# Shaping a minibinder against a Deinococcus water stress protein

The binder covers a surface made mostly of loops, with a short stretch of helix, on the water stress and hypersensitive response domain-containing protein from Deinococcus. All structures and effects on binding here come from a structure prediction model, so they are plausible estimates rather than measurements.

Target sequence: MSLLPFRCLSLTTLLGLSTLSACTPAALVGQSVQVPTFQTQSIALTGIGLPSSDQSGWADLHLQLQVDNPNPFTVRLHSFDTDLYLTGQPVAAIHLPNLNLPAGGQTLQTANVRLPLNLAAAGEVLKVARGQAVTYRIDGTFSADLGPLGQPHFGPLTLAQGQWKQPAILPF

Starting binder, 75 residues: MSEGGGRSLEELIEIYKFLLKLYPEIAEEYAELMAEAESEEERRRYRRRFRRVRRQFRERFRDHRRKIRRLAEEQ

Predicted complex (target, then binder):
């Protein structure tokens, strides 16, 4: 019950503004501001190396997120950090570049990341490498520079999720 | 390149167990690829790739066993 004022009541940001994906900062600004939305355009495993006694394993990831700014003004995203989960297992923390979102526009955010392949995550990453489907979830936090409307901070919230299946990149 | 010198005995054992579990899964996948190959050229290609993978695992197994044995004797 004590958490309702922070999270559940953000769903009541209600009054002309939908903020389904986050605790609403719109109440902090005092105006109707819509939170940018995210969609996965592509997620691809492009390389993988097994661990050895001397070296950590690694996985190369290419991620493209489409970010939509429904507001009639420019929004600048910064302090943009994400966590990637496969089948509920944390596999990566990814810091994303700052992103300018034109008024009412769409922007493609691209990341190419080499991840250390820890043993807890390796099974799920290897399923993707073999062409098997896994469920993914990308959670994130970011700050938005809204100009005269302030700089609210968002998250943690789920930015995108879905099924990840790609052609196998075996053999190793 | 090492991340900070030697791994602990526990880390080496966990990596070794991971590789032991993984190898037969990969070997089975290659056996299926070779059995389902549509040409002799394709089958030879999978066979060559599997031999390389097998060699890489063999080297990792040997290296892990050696280091685990050494550290276990030191403890």
């Amino acid at each position: 019950m004590s958490l309702l004022p922070f999270r559940c009541l953000s769903l009541t940001t209600l009054l002309g503004l939908s903020t389904l994906s986050a605790c609403t900062p719109a109440a902090l600004v005092g105006q109707s501001v819509q939170v940018p939305t995210f969609q996965t355009q592509s997620i691809a495993l492009t390389g993988i190396g097994l661990p050895s006694s001397d070296q950590s394993g690694w996985a190369d990831l290419h991620l493209q997120l489409q970010v939509d700014n429904p507001n009639p003004f420019t929004v600048r995203l910064h302090s943009f950090d994400t966590d990637l989960y496969l089948t509920g297992q944390p596999v990566a923390a990814i810091h994303l570049p700052n992103l300018n979102l034109p008024a009412g526009g769409q922007t493609l955010q691209t990341a190419n990341v080499r991840l250390p392949l820890n043993l807890a995550a390796a099974g799920e990453v290897l399923k993707v490498a073999r062409g098997q489907a896994v469920t993914y979830r990308i959670d994130g936090t970011f700050s938005a520079d809204l100009g005269p409307l302030g700089q609210p901070h968002f998250g943690p919230l789920t930015l995108a999720q879905g099924q990840w299946k790609q052609p196998a990149i075996l053999p190793f | 390149m090492s991340e900070g010198g030697g791994r602990s005995l526990e880390e080496l054992i966990e990596i070794y167990k991971f590789l032991l579990k993984l190898y037969p899964e990969i070997a089975e996948e290659y056996a299926e690829l070779m059995a389902e190959a549509e040409s002799e050229e394709e089958r030879r290609r999978y066979r060559r790739r599997f031999r390389r993978v097998r060699r890489q695992f063999r080297e990792r197994f040997r290296d892990h066993r050696r280091k685990i044995r050494r550290l276990a004797e030191e403890q």

Each design adds substitutions to the best design so far and is compared with it. Because the substitutions come in groups, none can be judged alone.

## The target's serine-rich loop and its surroundings

How does M1N/L19D/R60H fare, given that R60 hydrogen-bonds to the backbone of target P51, while M1 and L19 graze target D54 and P51, respectively?

It ranks lower than the start and has no reliable predicted pose. Histidine may be too short to reach the backbone, and aspartate may fit poorly beside a nonpolar proline.

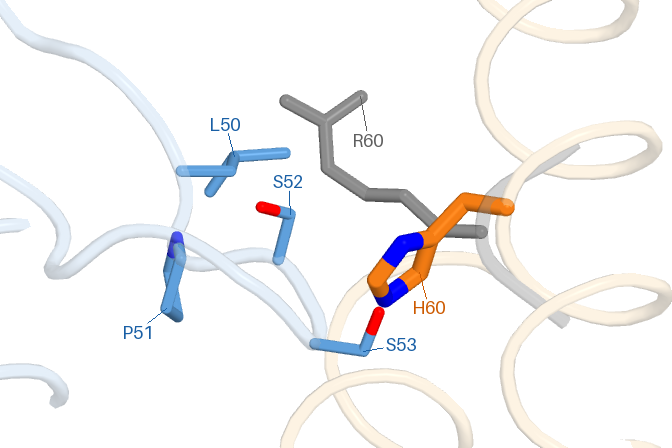
R60H is overlaid on the earlier pose, with the old side chain gray, the new one orange and target L50, P51, S52 and S53 blue. The close-ups each come from a single predicted structure, whose polar contacts are dashed; a bond that most other predictions lack is treated as absent in the text.

What comes of E3R/E14R/D63T, where E3 has no stable partner, E14 brushes target L119 and D63 hydrogen-bonds to target S53?

The calculation disfavors it and cannot place the binder with confidence. Extra positive charge may suit this arginine-rich binder poorly, though there are no contacts to confirm that.

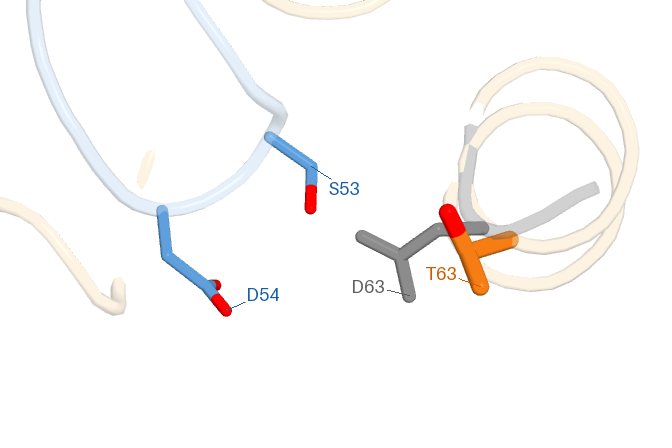
D63T is overlaid on the earlier pose beside target S53 and D54.

Binder R7 hydrogen-bonds to the backbone of target S52, S53 and Q55, D63 bonds to target S53, and S2 makes no lasting contact. Where does S2R/R7T/D63K rank?

It ranks lower, with no dependable pose. Threonine probably cannot span the loop as arginine does.

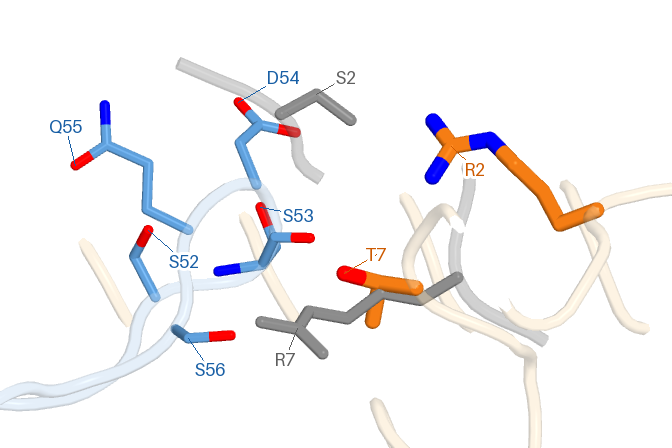
R7T and S2R are overlaid on the earlier pose near target S52 through S56.

What does L19V/L22F/E29Q do, when L19 grazes target P51, L22 rests against target L50 and L126, and E29 lies against target R130?

This design is disfavored, and its placement is uncertain. Phenylalanine may crowd the leucines, while glutamine gives up a charge that complements the arginine.

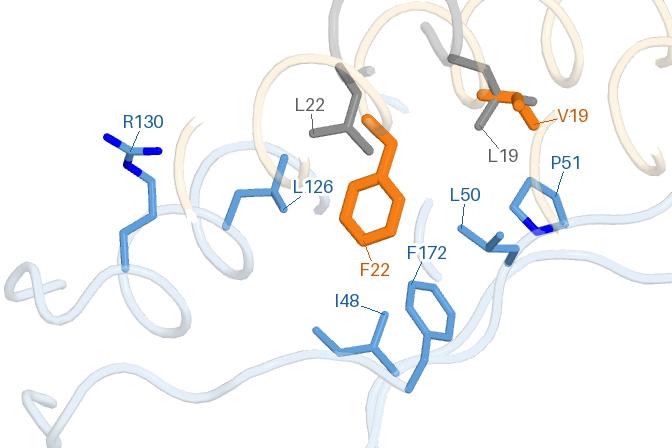
L22F and L19V appear with target L50, P51, L126 and R130.

Binder H64 lies against target S52 and S53, while M1 and E14 lightly touch target D54 and L119. How does M1K/E14Q/H64R compare?

It ranks lower, so the start remains the best design so far. No trustworthy pose emerges, but a flexible arginine may cover the serines less well than a ring.

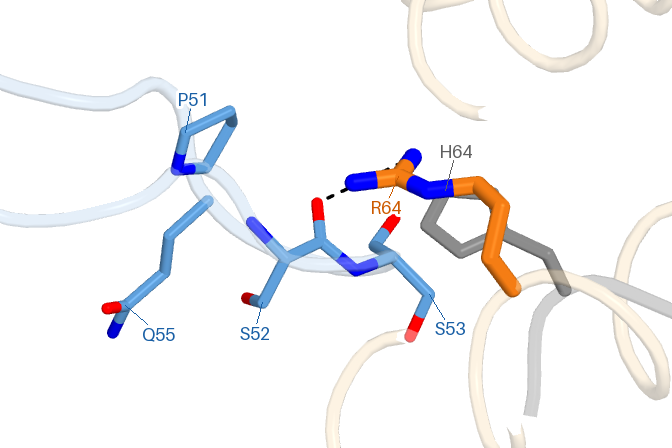
H64R is shown with target P51, S52, S53 and Q55.

What follows from R7L/I15N/H64F, which replaces R7 at the target loop's backbone, I15 against target P51 and H64 against target S52 and S53?

The calculation favors it, and all three substitutions are carried forward. L7 gives up the arginine's hydrogen bonds but lies along target S53, D54 and Q55, while N15 and F64 keep their predecessors' partners. Close packing may matter more here than the lost bonds, even though the loop is polar.

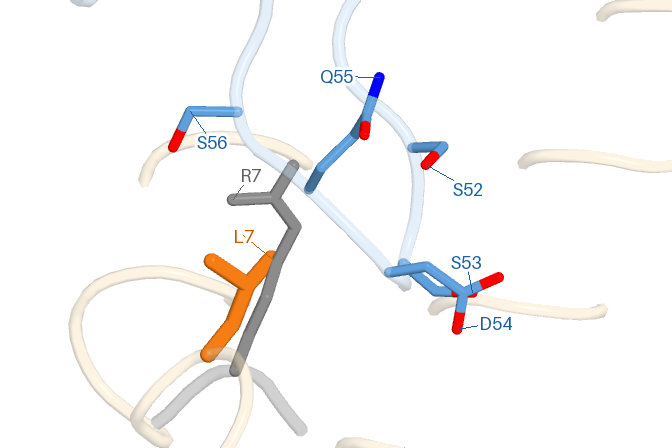
R7L appears beside target S52 through S56, with the old binder overlaid on the new pose.

## The binder's first helix and its neighbors

Binder L12 contacts target S53, F18 spans target P51, L119, A122 and L126, and E25 forms a salt bridge with target R130. How does L12V/F18M/E25L rank?

It ranks about the same and is not kept. M18 contacts target P51, N118 and L119, V12 only skims target S53, and L25 loses the salt bridge. Gains and losses may cancel.

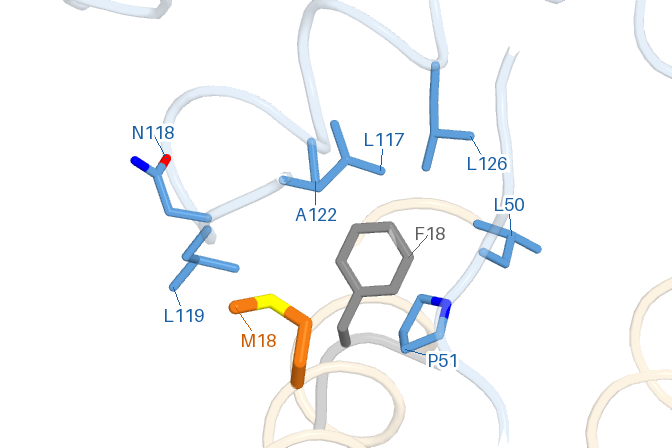
F18M is shown among target P51, N118, L119, A122 and L126.

What happens with F18I/L19M/E29D, where F18 covers that same patch, L19 now rests on target P51 and E29 forms a salt bridge with target R130?

This design ranks higher and becomes the best design so far. I18 sits against target P51, N118 and L119, M19 reaches target L50 as well as P51, and D29 both lies against R130 and keeps the salt bridge. Binder Y30 also gains a hydrogen bond to the backbone of target F172. The reshaped nonpolar face probably seats the helix better.

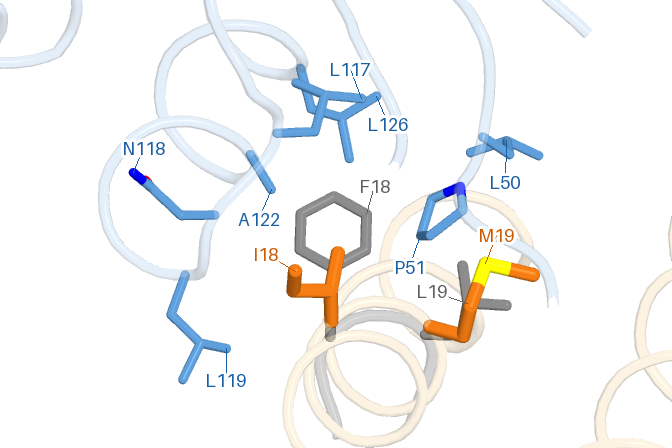
F18I and L19M appear with target L50, P51, N118 and L119.

Binder L22 touches target A122, I26 touches target F172, and R60 hydrogen-bonds to the backbone of target L50 and P51. What is the effect of L22K/I26Y/R60M?

It is strongly disfavored by the calculation. Y26 gains a hydrogen bond to the F172 backbone, but M60 has no stable contact, and K22 puts a positive charge near target R130. Repulsion and the lost arginine bonds are both likely costs.

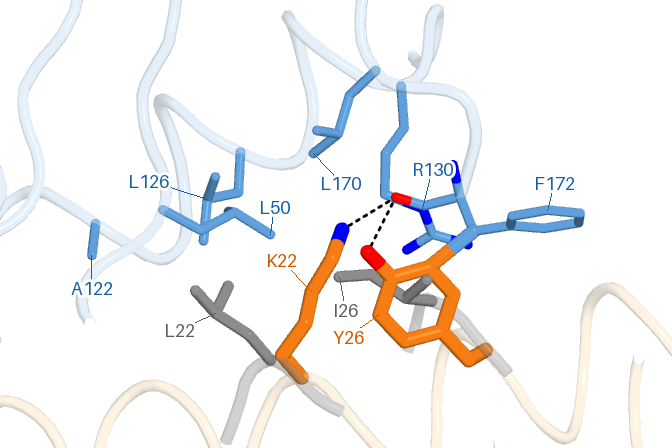
L22K and I26Y are shown with target A122, L126, R130 and F172.

How does L20R/M34I/Q56M fare, when none of the old residues steadily touches the target?

It ranks higher, and these substitutions are carried forward. Binder M56 just reaches target L50, R20 and I34 make no steady contact, and R60 adds packing against target S52, while N15 loses backbone hydrogen bonds. The contacts do not clearly explain the gain.

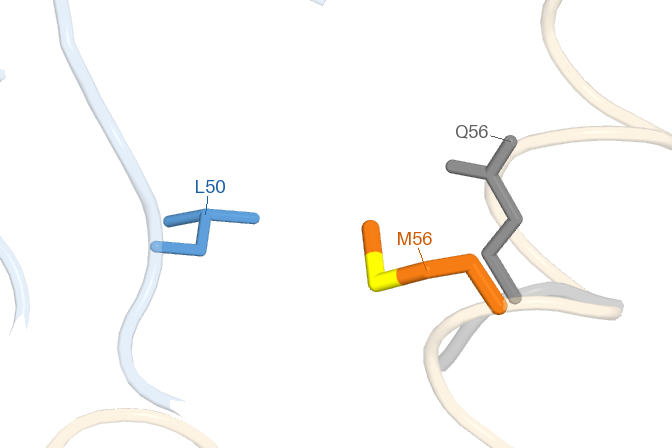
Q56M appears beside target L50.

Binder I18 sits against target P51, N118 and L119, I26 against target L126 and F172, and R49 against target L170 while bonding to the F172 backbone. Where does I18P/I26F/R49W rank?

It ranks far lower. P18 retains only L119, F26 loses steady contact, and W49 lies against target A168 and L170 without the hydrogen bond. Proline, which lacks a backbone amide hydrogen, may also distort the helix.

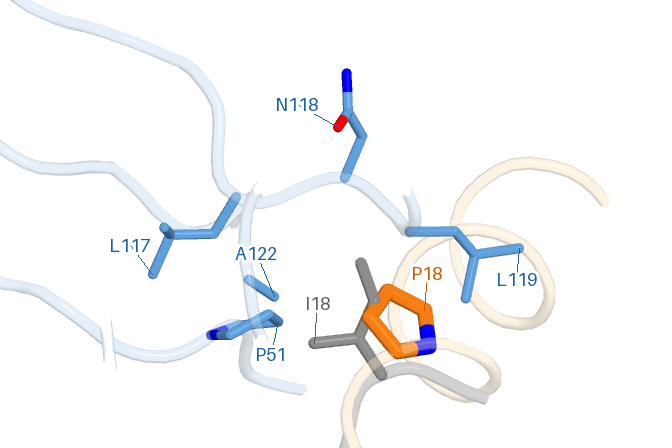
I18P is shown with target P51, N118 and L119.

What about I18K/K21R/L33S, with I18 in that same site, K21 brushing target L119 and G123, and L33 resting on target L170?

The calculation heavily disfavors it. K18 keeps only L119, R21 and S33 hardly reach the target, and binder E25 loses its salt bridge to target R130. Charged or small polar side chains probably replace the nonpolar packing poorly.

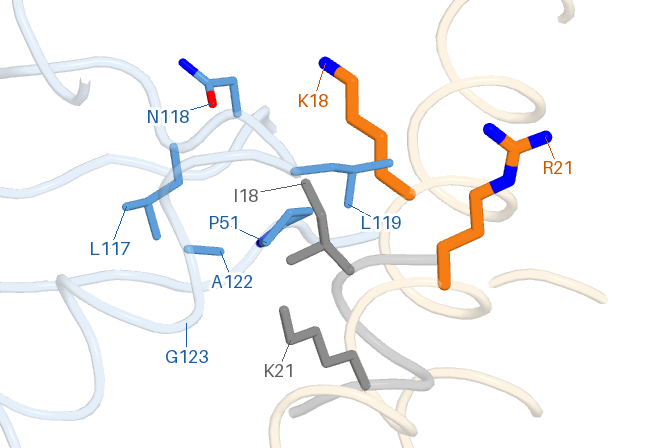
I18K and K21R appear with target P51, N118, L119 and G123.

## The target's C-terminal tail and the patch around P51

Binder Y30 and L33 both contact target L170, Y30 bonds to the backbone of target F172, and K17 grazes target L119. How does K17M/Y30M/L33F compare?

It ranks lower. F33 preserves the L170 contact, but neither methionine holds on to the target. Losing the tyrosine's packing and hydrogen bond is a plausible cause.

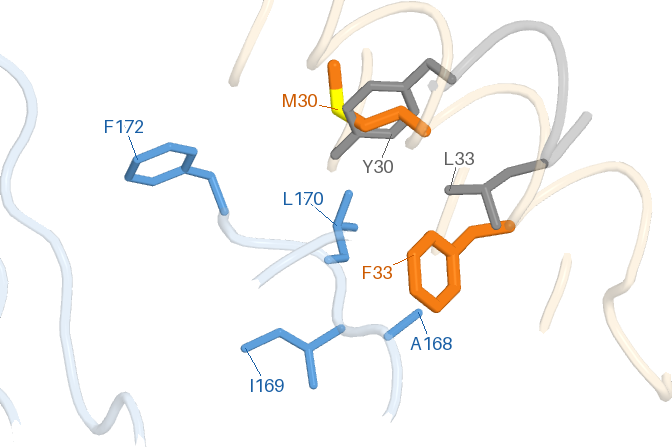
Y30M and L33F are shown with target A168, I169, L170 and F172.

What does F57Y/D63Q/F64Y do, given that F57 rests on target L50, D63 skims target S53 and F64 covers target S52 and S53?

The design ranks much lower. Y64 keeps its packing and adds hydrogen bonds to the backbone of target P51 and S52, and Q63 stays marginal. However, Y57 scarcely reaches L50, and binder Y30 and L33 lose target L170. Accommodating the new hydroxyls may disturb packing across the interface.

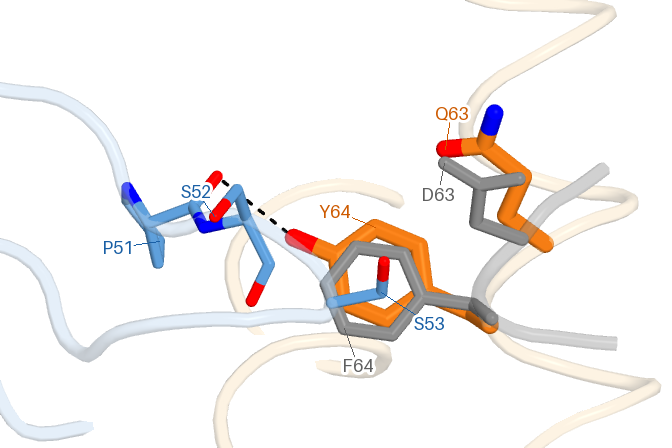
F64Y and D63Q appear beside target P51, S52 and S53.

Binder L7 lies along target D54 and Q55, N15 touches target P51, and R49 holds target L170 and the F172 backbone. What results from L7S/N15H/R49Y?

It is strongly disfavored. H15 adds a hydrogen bond to target S56, but S7 loses steady contact, Y49 only grazes target P171, and binder Y30 loses its backbone bond. Looser contact at both loop and tail probably outweighs the gain.

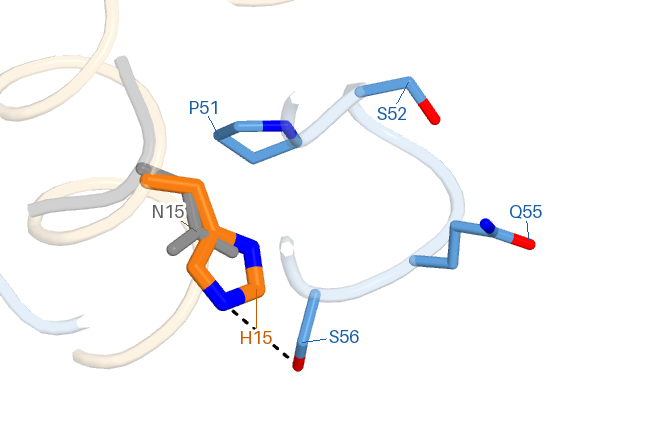
N15H is shown with target P51, S52, Q55 and S56.

How does L7Y/I18F/D29E rank, when L7 contacts target D54 and Q55, I18 contacts target P51, N118 and L119, and D29 pairs with target R130?

It ranks far lower, and the pose shifts. Y7 keeps only D54, F18 trades N118 and L119 for target A122 and L126, and E29 retains the salt bridge without the packing. The bulky ring at position 18 may displace the helix, since binder L22 loses A122 while E25 and I26 lose L126.

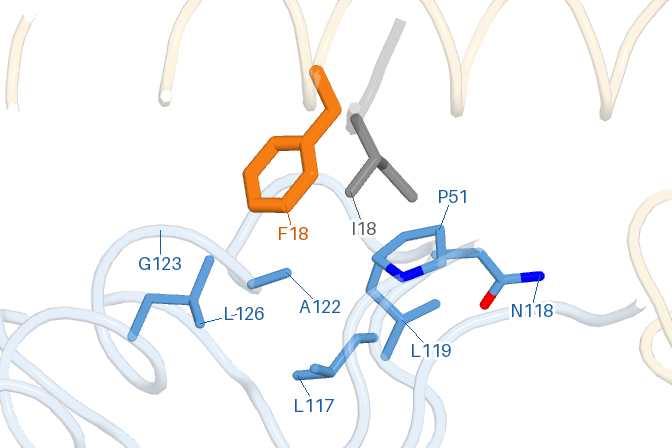
I18F appears among target P51, N118, L119, A122 and L126.

## The whole interface

The best design overall combines R7L/I15N/H64F, F18I/L19M/E29D and L20R/M34I/Q56M. It ranks far higher than the start, and its interface is predicted with confidence.

Final sequence: MSEGGGLSLEELIENYKIMRKLYPEIAEDYAELIAEAESEEERRRYRRRFRRVRRMFRERFRDFRRKIRRLAEEQ

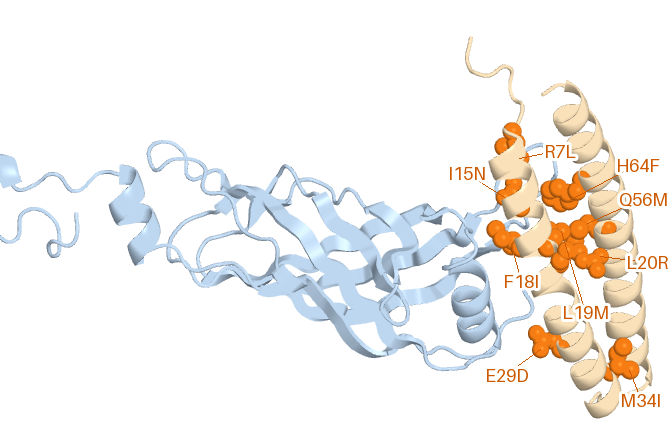
The final complex shows the target in pale blue and the binder in pale orange, with side chains that differ from the start as orange spheres.

The predictions favor a nonpolar center, in which binder I18, M19, L22, I26 and F57 cover target L50, P51, L119, A122, L126 and F172. At its edge, acidic binder residues 25 and 29 pair with target R130.

Along the target's serine-rich loop, they favor leucine at binder position 7, phenylalanine at 64, an arginine at 60 that reaches the backbone, and a lysine at 67 beside target D54. At the tail, binder Y30, L33 and R49 lie against target L170, with Y30 and R49 also bonding to the F172 backbone.

The disfavored designs suggest avoiding proline, lysine or a bulky ring at binder position 18, positive charge near target R130, and removal of the hydrogen-bonding side chains at binder positions 30, 49 and 60. New hydrogen bonds are not predicted to help when they come at the expense of established packing.